The target is a DUF1659 domain-containing protein from Clostridium.

Target sequence: MAATLTDNKLVIRYKVGVNEAGRDIFKQQTLKNINPEVTDEKLVEISDLVAAVLDYSVAAVRKDQSFALSR

Starting nanobody binder, numbered sequentially along the chain: QVQLQESGGGLVQAGGSLRLSCAASGNSSAILRAGWYRQAPGKEREFVAAIFEYDITNYADSVKGRFTISRDNAKNTVYLQMNSLKPEDTAVYYCASDGKKYWGQGTQVTVSS

Here is the predicted structure of the unmutated complex.
Amino acid sequence: MAATLTDNKLVIRYKVGVNEAGRDIFKQQTLKNINPEVTDEKLVEISDLVAAVLDYSVAAVRKDQSFALSR
Amino acid sequence: QVQLQESGGGLVQAGGSLRLSCAASGNSSAILRAGWYRQAPGKEREFVAAIFEYDITNYADSVKGRFTISRDNAKNTVYLQMNSLKPEDTAVYYCASDGKKYWGQGTQVTVSS
Repeated sequence: MAATLTDNKLVIRYKVGVNEAGRDIFKQQTLKNINPEVTDEKLVEISDLVAAVLDYSVAAVRKDQSFALSR
Repeated sequence: QVQLQESGGGLVQAGGSLRLSCAASGNSSAILRAGWYRQAPGKEREFVAAIFEYDITNYADSVKGRFTISRDNAKNTVYLQMNSLKPEDTAVYYCASDGKKYWGQGTQVTVSS
């Protein structure tokens, strides 16, 4: 039984504004095919850099991984 | 100081392709964090694509699947491969490095219908 990483994604949630009802507006971006050797600390750093390029604030950062199981 | 020079722009018919180049000088790490922006007449400059450490890339929704950013560290150069071009892609394209700290002078891309 083996597990093979098939997806490694960086997901960044941004606060981009406030709507007419006064609630925060969020936008989410998924960066696919992330090298699995990148450390979590570096991924957070890169997320901050991506947000800075877009002039957004970071609300949350996560890493999504998927694995295929084989016999 | 870092200097950036774009090249590769021109006139192309819709559906065509162009590859833009951005040659950096003055610092070997200039393209560690680099990107492409564009400005159409009467519009604000907008983000197109960026590349970061570990070749992590980010694209504007309007160009995903059609444009590819890459870099050649040996040549200190960043590229933008533009496929399936549309008239809406017509703009002056700017290279930026180190976030948005350094900018090139721009190269014109014109896509005719």

All structures and effects on binding described here are computed predictions that have not been tested by experiment.

## Round 1: Position 52

The starting nanobody is the first template, the best design so far on which substitutions are made. This round puts tyrosine in place of Phe52, a CDR2 residue resting on the target's helical residues Ile46, Leu49, Val50 and Val53. By the score, the variant is far inferior. It has no reliably predicted binding position, so its contacts cannot be read. Tyrosine adds only a hydroxyl, but burying that polar group against a hydrophobic surface is probably costly.

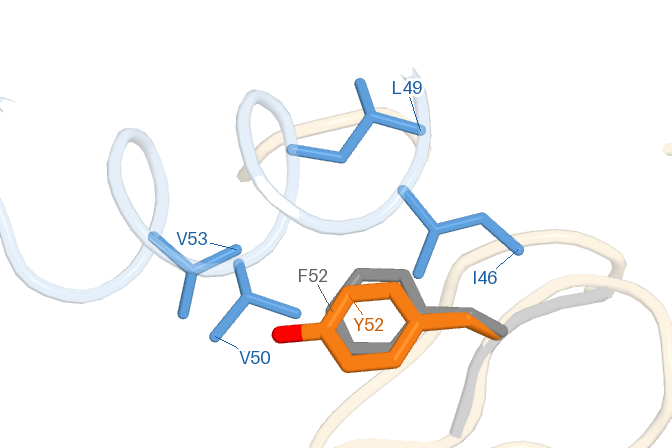
Tyrosine (new side chain, orange) in place of Phe52 (old, gray), overlaid on the template's pose with target Ile46, Leu49, Val50 and Val53 (blue). Here and below, any dashes link polar atoms that lie close in one sampled model; the discussion ignores those that don't recur across predictions.

## Round 2: Positions 53 and 100

The binder takes tyrosine in place of Glu53 and isoleucine in place of Lys100. Glu53, in CDR2, lies near the target's similarly charged Glu45. Lys100, in CDR3, touches target Val53, hydrogen-bonds to its backbone and forms a salt bridge with target Asp55.

The pair is far inferior to the template, and the modeled complex is uncertain. Losing lysine's polar contacts may outweigh any relief of charge repulsion, though the two substitutions cannot be judged separately.

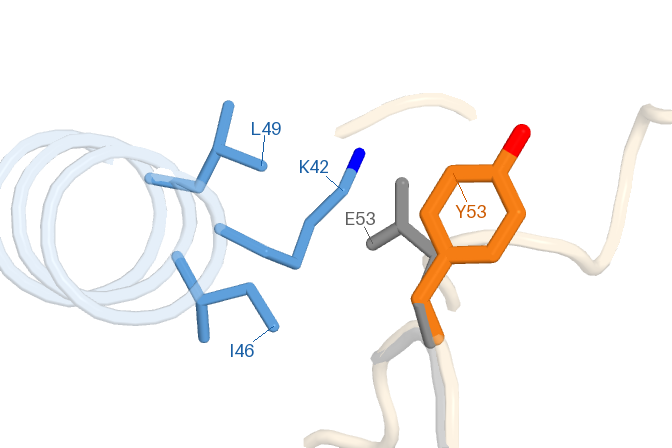
Tyrosine in place of Glu53, overlaid on the template's pose with target Lys42, Ile46 and Leu49.

## Round 3: Position 33

Next comes tyrosine in place of Arg33 in CDR1. The arginine forms a salt bridge with target Glu45 and leans on Leu49, but also sits near the target's positive Lys42. The result is far inferior by the score, with no dependable placement on the target. A rigid, neutral ring may fit poorly beside these charged residues.

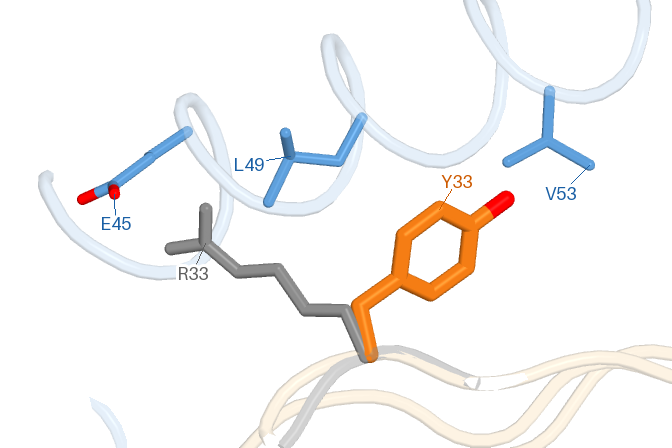
Tyrosine in place of Arg33, overlaid on the template's pose with target Glu45, Leu49 and Val53.

## Round 4: Position 54

CDR2 receives asparagine in place of Tyr54, which lies against target Val38 and Lys42. The score marks this variant as greatly inferior, and how it would dock is unclear. Asparagine is probably too short to cover the surface that the ring reaches.

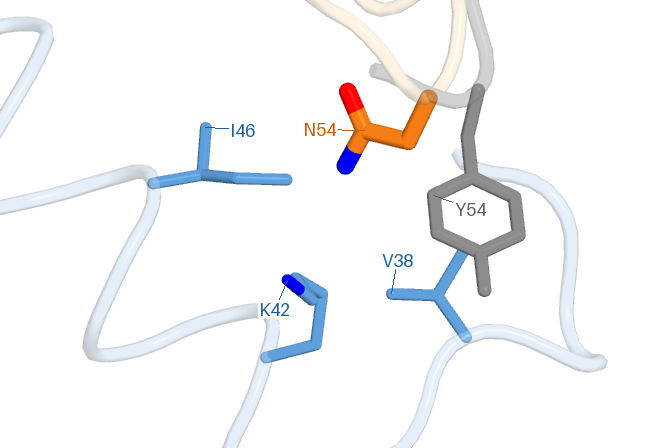
Asparagine in place of Tyr54, overlaid on the template's pose with target Val38, Lys42 and Ile46.

## Round 5: Positions 52 and 59

This round combines valine in place of Phe52 with aspartate in place of Tyr59, both in CDR2. Phe52 covers the target's hydrophobic helix face, while Tyr59 only grazes target Gln29. The combination is far inferior and yields no trustworthy complex. Valine likely leaves much of the ring's space empty, but the new negative charge could also contribute.

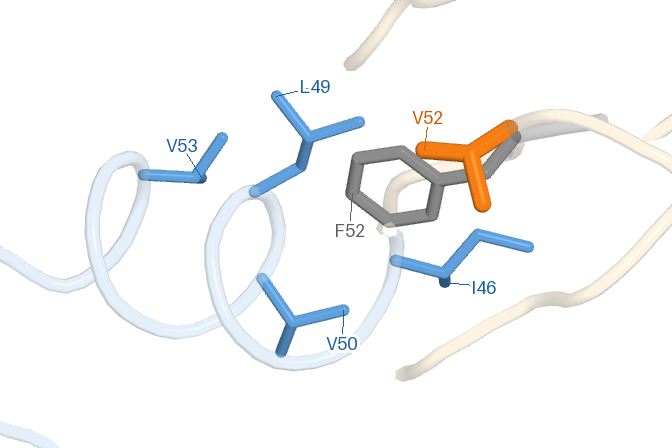
Valine in place of Phe52, overlaid on the template's pose with target Ile46, Leu49, Val50 and Val53.

## Round 6: Positions 58 and 59

Arginine in place of Asn58 now accompanies aspartate in place of Tyr59. Asn58, in CDR2, touches target Leu31 and hydrogen-bonds to target Gln29, the residue that Tyr59 brushes. By the score this pair is also far inferior, and its position on the target is unresolved. Arginine may be too long for the site, although Asp59, shared with the previous round, is another suspect.

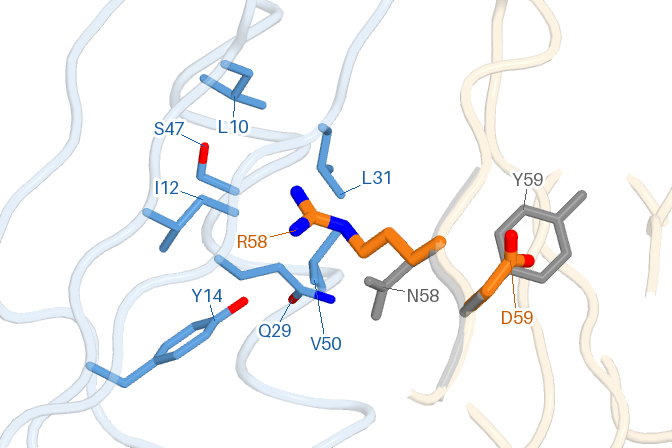
Arginine in place of Asn58 and aspartate in place of Tyr59, overlaid on the template's pose near target Ile12, Tyr14, Gln29, Leu31 and Val50.

## Round 7: Positions 32 and 58

The binder takes lysine in place of Leu32 and valine in place of Asn58. Leu32, in CDR1, has no consistent target contact, whereas Asn58 meets target Gln29 and Leu31. This design is superior by the score, and both substitutions enter the template.

Val58 settles against target Val50 and Leu54, while binder Lys32 finds no regular partner. Elsewhere, binder Asp61 gains a salt bridge with target Lys27, and binder Lys100 loses its hydrogen bond to the backbone of target Val53. Valine plausibly extends the hydrophobic contact, but neither substitution can take the credit alone.

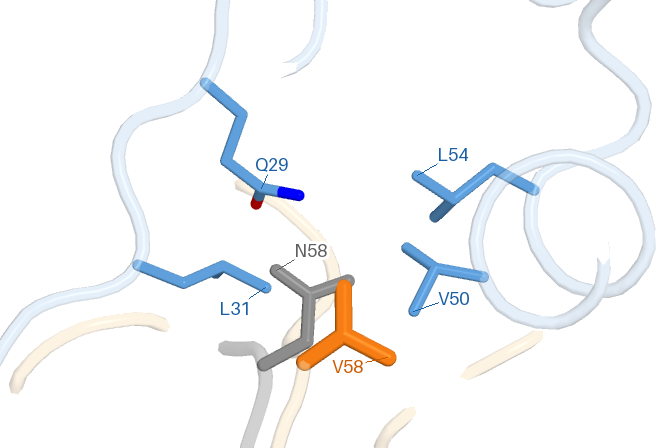
Valine in place of Asn58, with target Gln29, Leu31, Val50 and Leu54.

## Round 8: Position 30

Serine goes in place of Ala30, a CDR1 residue with no lasting contact with the target. The variant is about level with the template and is not kept. Serine also stays out of the interface, which probably explains why its hydroxyl makes little difference.

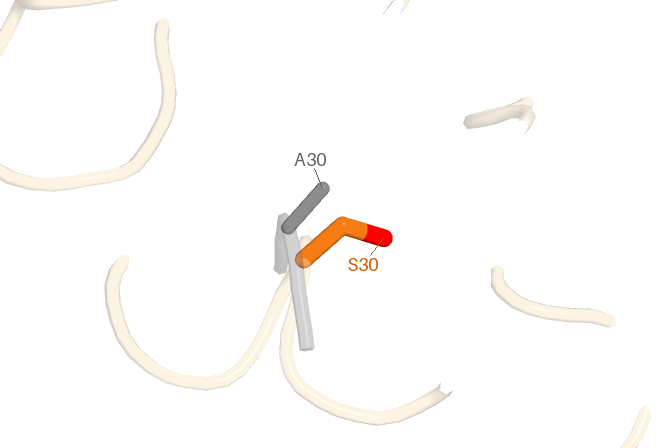
Serine in place of Ala30, with no target residue near enough to draw.

## Round 9: Position 57

CDR2 takes isoleucine in place of Thr57, which just brushes target Leu31. The score is essentially unchanged, so the template keeps threonine. Isoleucine makes the same glancing contact, suggesting that extra hydrophobic surface earns little unless it presses against the target.

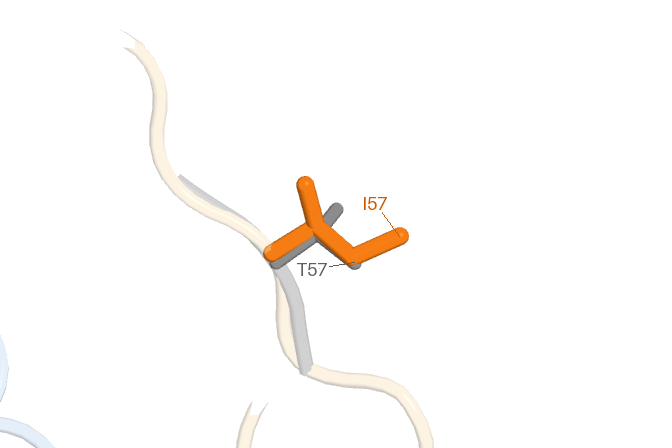
Isoleucine in place of Thr57, with no target residue within drawing range.

## Round 10: Position 58

This round tries tryptophan in place of Val58, which rests on target Val50 and Leu54. The variant is inferior by a wide margin in the score.

In the model, tryptophan keeps those contacts, reaches target Ile12, Tyr14, Gln29 and Leu31, and hydrogen-bonds to Gln29. These contacts do not explain the result. The large ring may strain the surrounding fit, and touching more of the target need not mean stronger predicted binding.

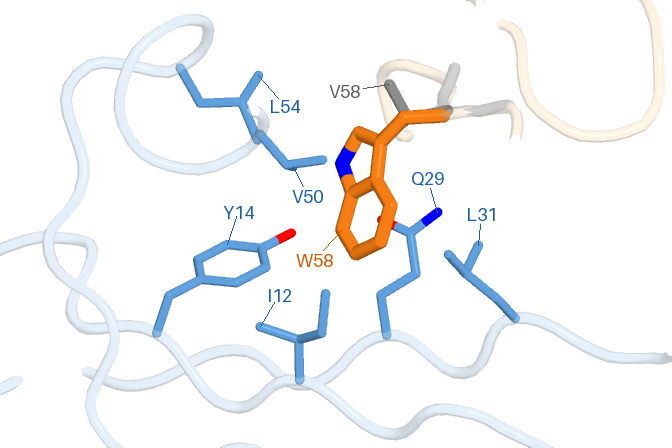
Tryptophan in place of Val58, with target Ile12, Tyr14, Gln29, Leu31, Val50 and Leu54.

## Round 11: Position 59

Phenylalanine in place of Tyr59 removes the hydroxyl from a residue that skims target Gln29. The two designs are comparable by the score, and the template stands. The new ring only grazes target Leu54, so the hydroxyl seems dispensable at this edge of the interface.

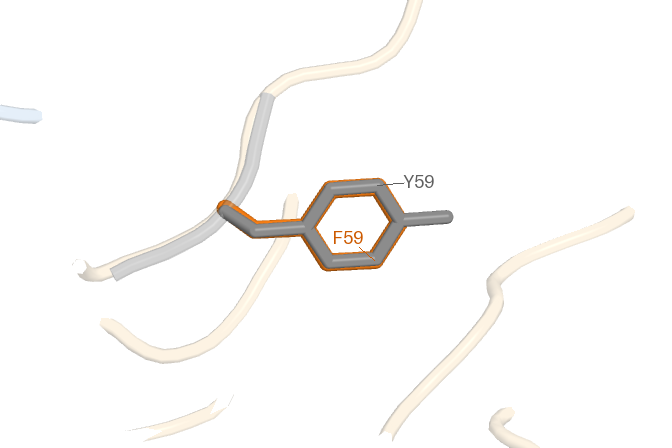
Phenylalanine in place of Tyr59, with no target residue close enough to show.

## Round 12: Position 31

CDR1 receives threonine in place of Ile31, which has no stable target contact. The outcome is a near tie, and isoleucine stays. Threonine does not engage the target either, so the change in polarity probably goes unfelt at the interface.

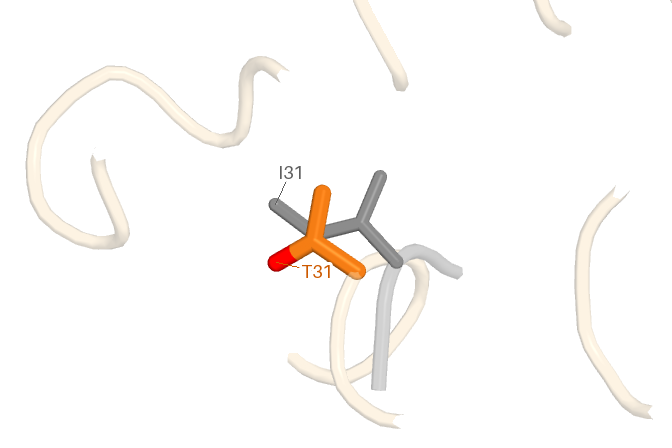
Threonine in place of Ile31, with no target residue near enough to appear.

## Round 13: Positions 28 and 58

Threonine in place of Ser28 is paired with asparagine in place of Val58, restoring the starting residue there. Ser28, in CDR1, makes no regular target contact, and Val58 touches target Val50 and Leu54. By the score the pair is on a par with the template, and it is not carried forward.

Thr28 remains unengaged, while Asn58 recovers its hydrogen bond to target Gln29. Binder Lys100 also picks up packing and a backbone hydrogen bond with target Val53, plus a salt bridge with Asp55. These contacts may compensate for the lost valine packing, which cautions against crediting round 7 to valine alone.

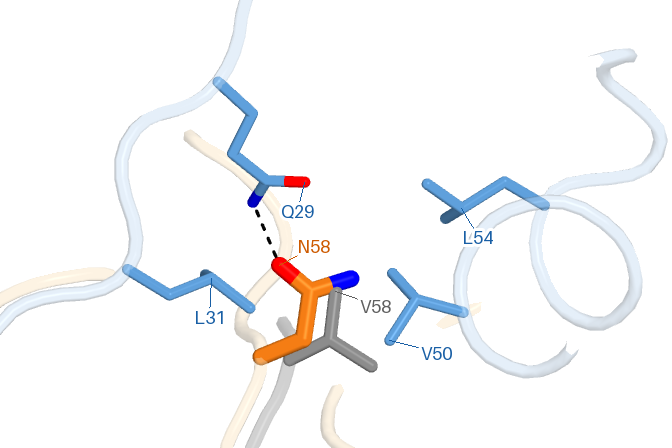
Asparagine in place of Val58, with target Gln29, Leu31, Val50 and Leu54.

## Round 14: Position 50

The substitution is arginine in place of Ala50, a CDR2 residue in faint contact with target Val53. It proves far inferior by the score, and no convincing bound arrangement emerges. Even a lightly touching residue can occupy a tight space, and arginine likely forces both bulk and charge against the hydrophobic helix face.

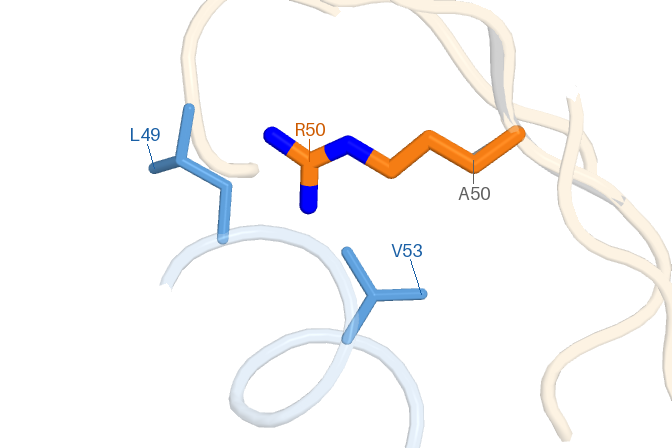
Arginine in place of Ala50, overlaid on the template's pose with target Leu49 and Val53.

## Round 15: Position 56

Lysine goes in place of Ile56, a CDR2 residue nestled against target Ile34 and Ile46. The design is far inferior to the template, and its predicted placement is unreliable. The probable cost is trading a snug hydrophobic contact for a charge that needs water or an acidic partner.

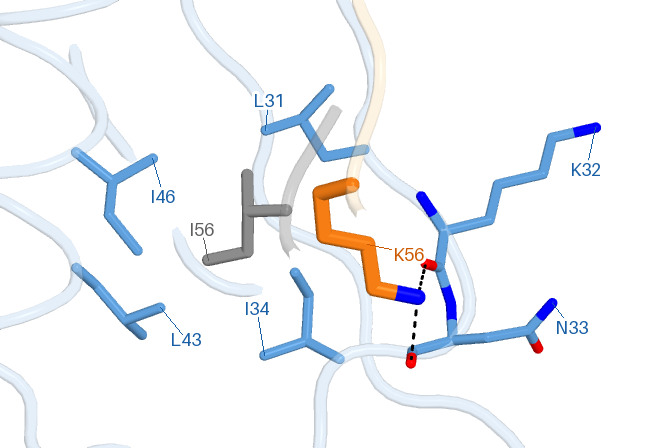
Lysine in place of Ile56, with target Leu31, Lys32, Asn33, Ile34, Leu43 and Ile46.

## Round 16: Position 52

This round puts leucine in place of Phe52, the ring lying across target Ile46, Leu49, Val50 and Val53. The score rates it far inferior. Leucine only skims Ile46, Leu49 and Val50, and the Val53 contact is gone. Taken with the tyrosine and valine variants, this suggests that the site needs both the breadth of a ring and a wholly nonpolar side chain.

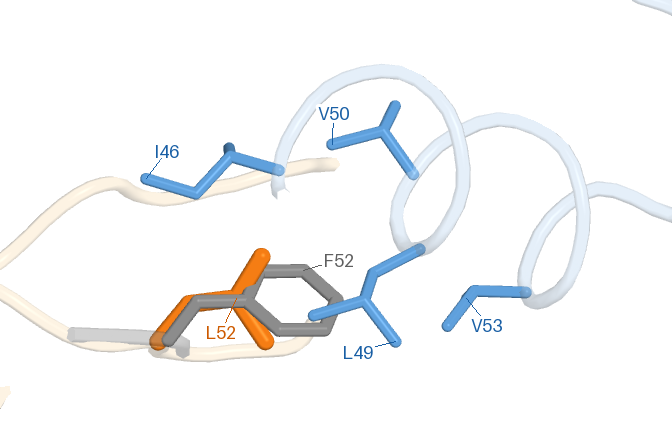
Leucine in place of Phe52, with target Ile46, Leu49, Val50 and Val53.

## Round 17: Position 54

The binder takes glutamate in place of Tyr54, whose ring meets target Val38 and Lys42. The variant is roughly equivalent by the score, so tyrosine remains.

Glu54 keeps the Val38 contact, and binder Val58 gains one with target Leu31. Glutamate is longer than the asparagine of round 4, and its charge may suit the nearby target Lys42, although no salt bridge is seen. Either feature could explain why it is tolerated.

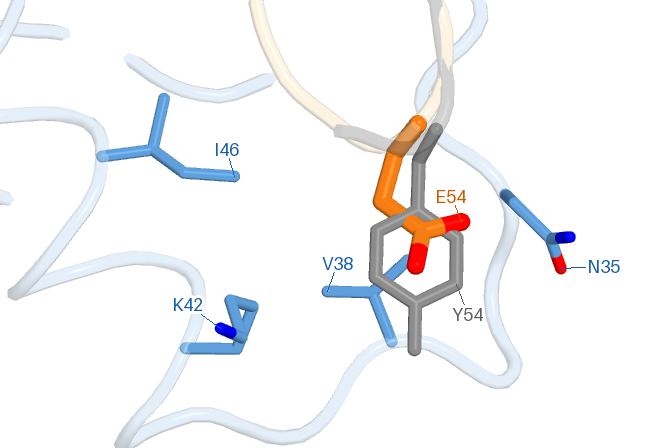
Glutamate in place of Tyr54, with target Asn35, Val38, Lys42 and Ile46.

## Round 18: Position 33

Aspartate in place of Arg33 reverses a charge. On the target, the arginine pairs with Glu45, touches Leu49 and lies near the like-charged Lys42. The variant is superior by the score and becomes the template.

Asp33 itself merely brushes target Val53, but contacts shift around it. Binder Lys32 now forms a salt bridge with target Glu45, binder Glu53 lies against target Lys42, and binder Val58 reaches target Leu31. The bridge from binder Asp61 to target Lys27 is lost.

Removing arginine is unlikely to be the whole explanation, since tyrosine here was far inferior, albeit in a template without Lys32. A small acidic residue may ease the local excess of positive charge while letting the neighboring lysine take over the salt bridge.

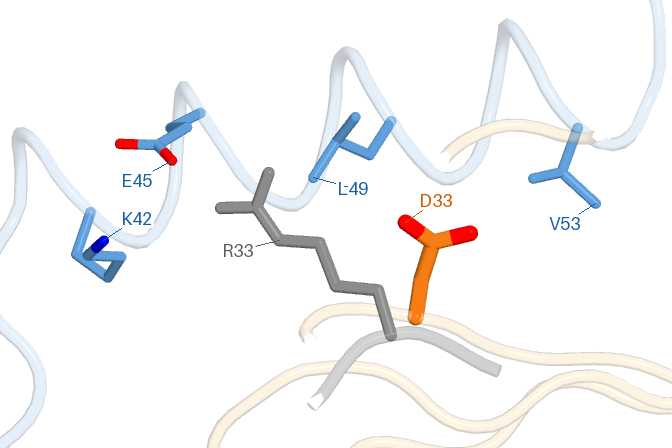
Aspartate in place of Arg33, with target Lys42, Glu45, Leu49 and Val53.

## Round 19: Position 99

CDR3 receives valine in place of Gly99, which has no persistent target contact. By the score this design is superior, and the substitution is kept. Val99 rests against target Ala52 and Val53, probably extending the hydrophobic interface where glycine has no side chain to offer.

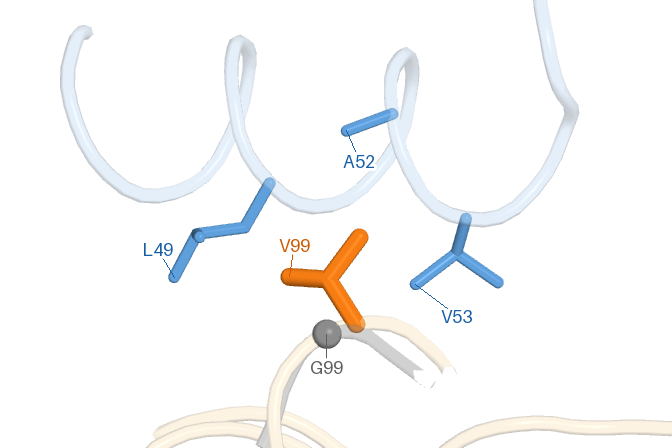
Valine in place of Gly99, with target Leu49, Ala52 and Val53.

## The resulting design

The best design overall carries lysine in place of Leu32, aspartate in place of Arg33, and valine in place of both Asn58 and Gly99. It is far superior to the starting nanobody by the score, and its interface is predicted with confidence.

Final sequence: QVQLQESGGGLVQAGGSLRLSCAASGNSSAIKDAGWYRQAPGKEREFVAAIFEYDITVYADSVKGRFTISRDNAKNTVYLQMNSLKPEDTAVYYCASDVKKYWGQGTQVTVSS

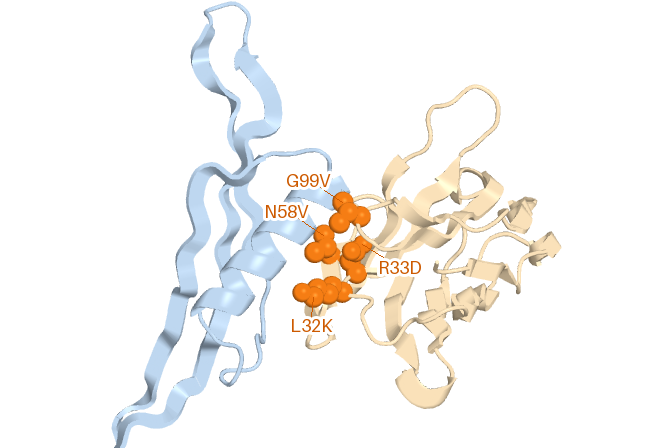
The whole final complex, with the target pale blue, the binder pale orange and side chains that differ from the start as orange spheres.

## What this target wants from a binder

The predictions favor close nonpolar coverage of the target's helical surface from Ile46 to Leu54. Binder Phe52 sits at its center, where only phenylalanine fares well among the residues tried. Around it, the binder's framework Phe47 covers target Val53 and Leu54, Ile56 meets target Ile34 and Ile46, and Val99 adds contact with target Ala52 and Val53. Binder position 58 suits a compact side chain, with valine and asparagine apparently comparable.

At the charged edge, the predictions favor complementary partners. In the final model, binder Lys32 pairs with target Glu45 and binder Glu53 with target Lys42, although each also lies near a like charge. Aspartate is preferred at binder position 33 when Lys32 is beside it, and position 54 accepts tyrosine or glutamate, both long enough to reach target Val38. At the other end of the helix, binder Lys100 engages target Asp55 and the backbone of Val53.

The predictions argue against smaller or more polar residues at binder position 52, long positive side chains at 50 or 56, tryptophan at 58, tyrosine at 33 and asparagine at 54. Modest substitutions at the peripheral positions 28, 30, 31, 57 and 59 offer little expected gain in binding.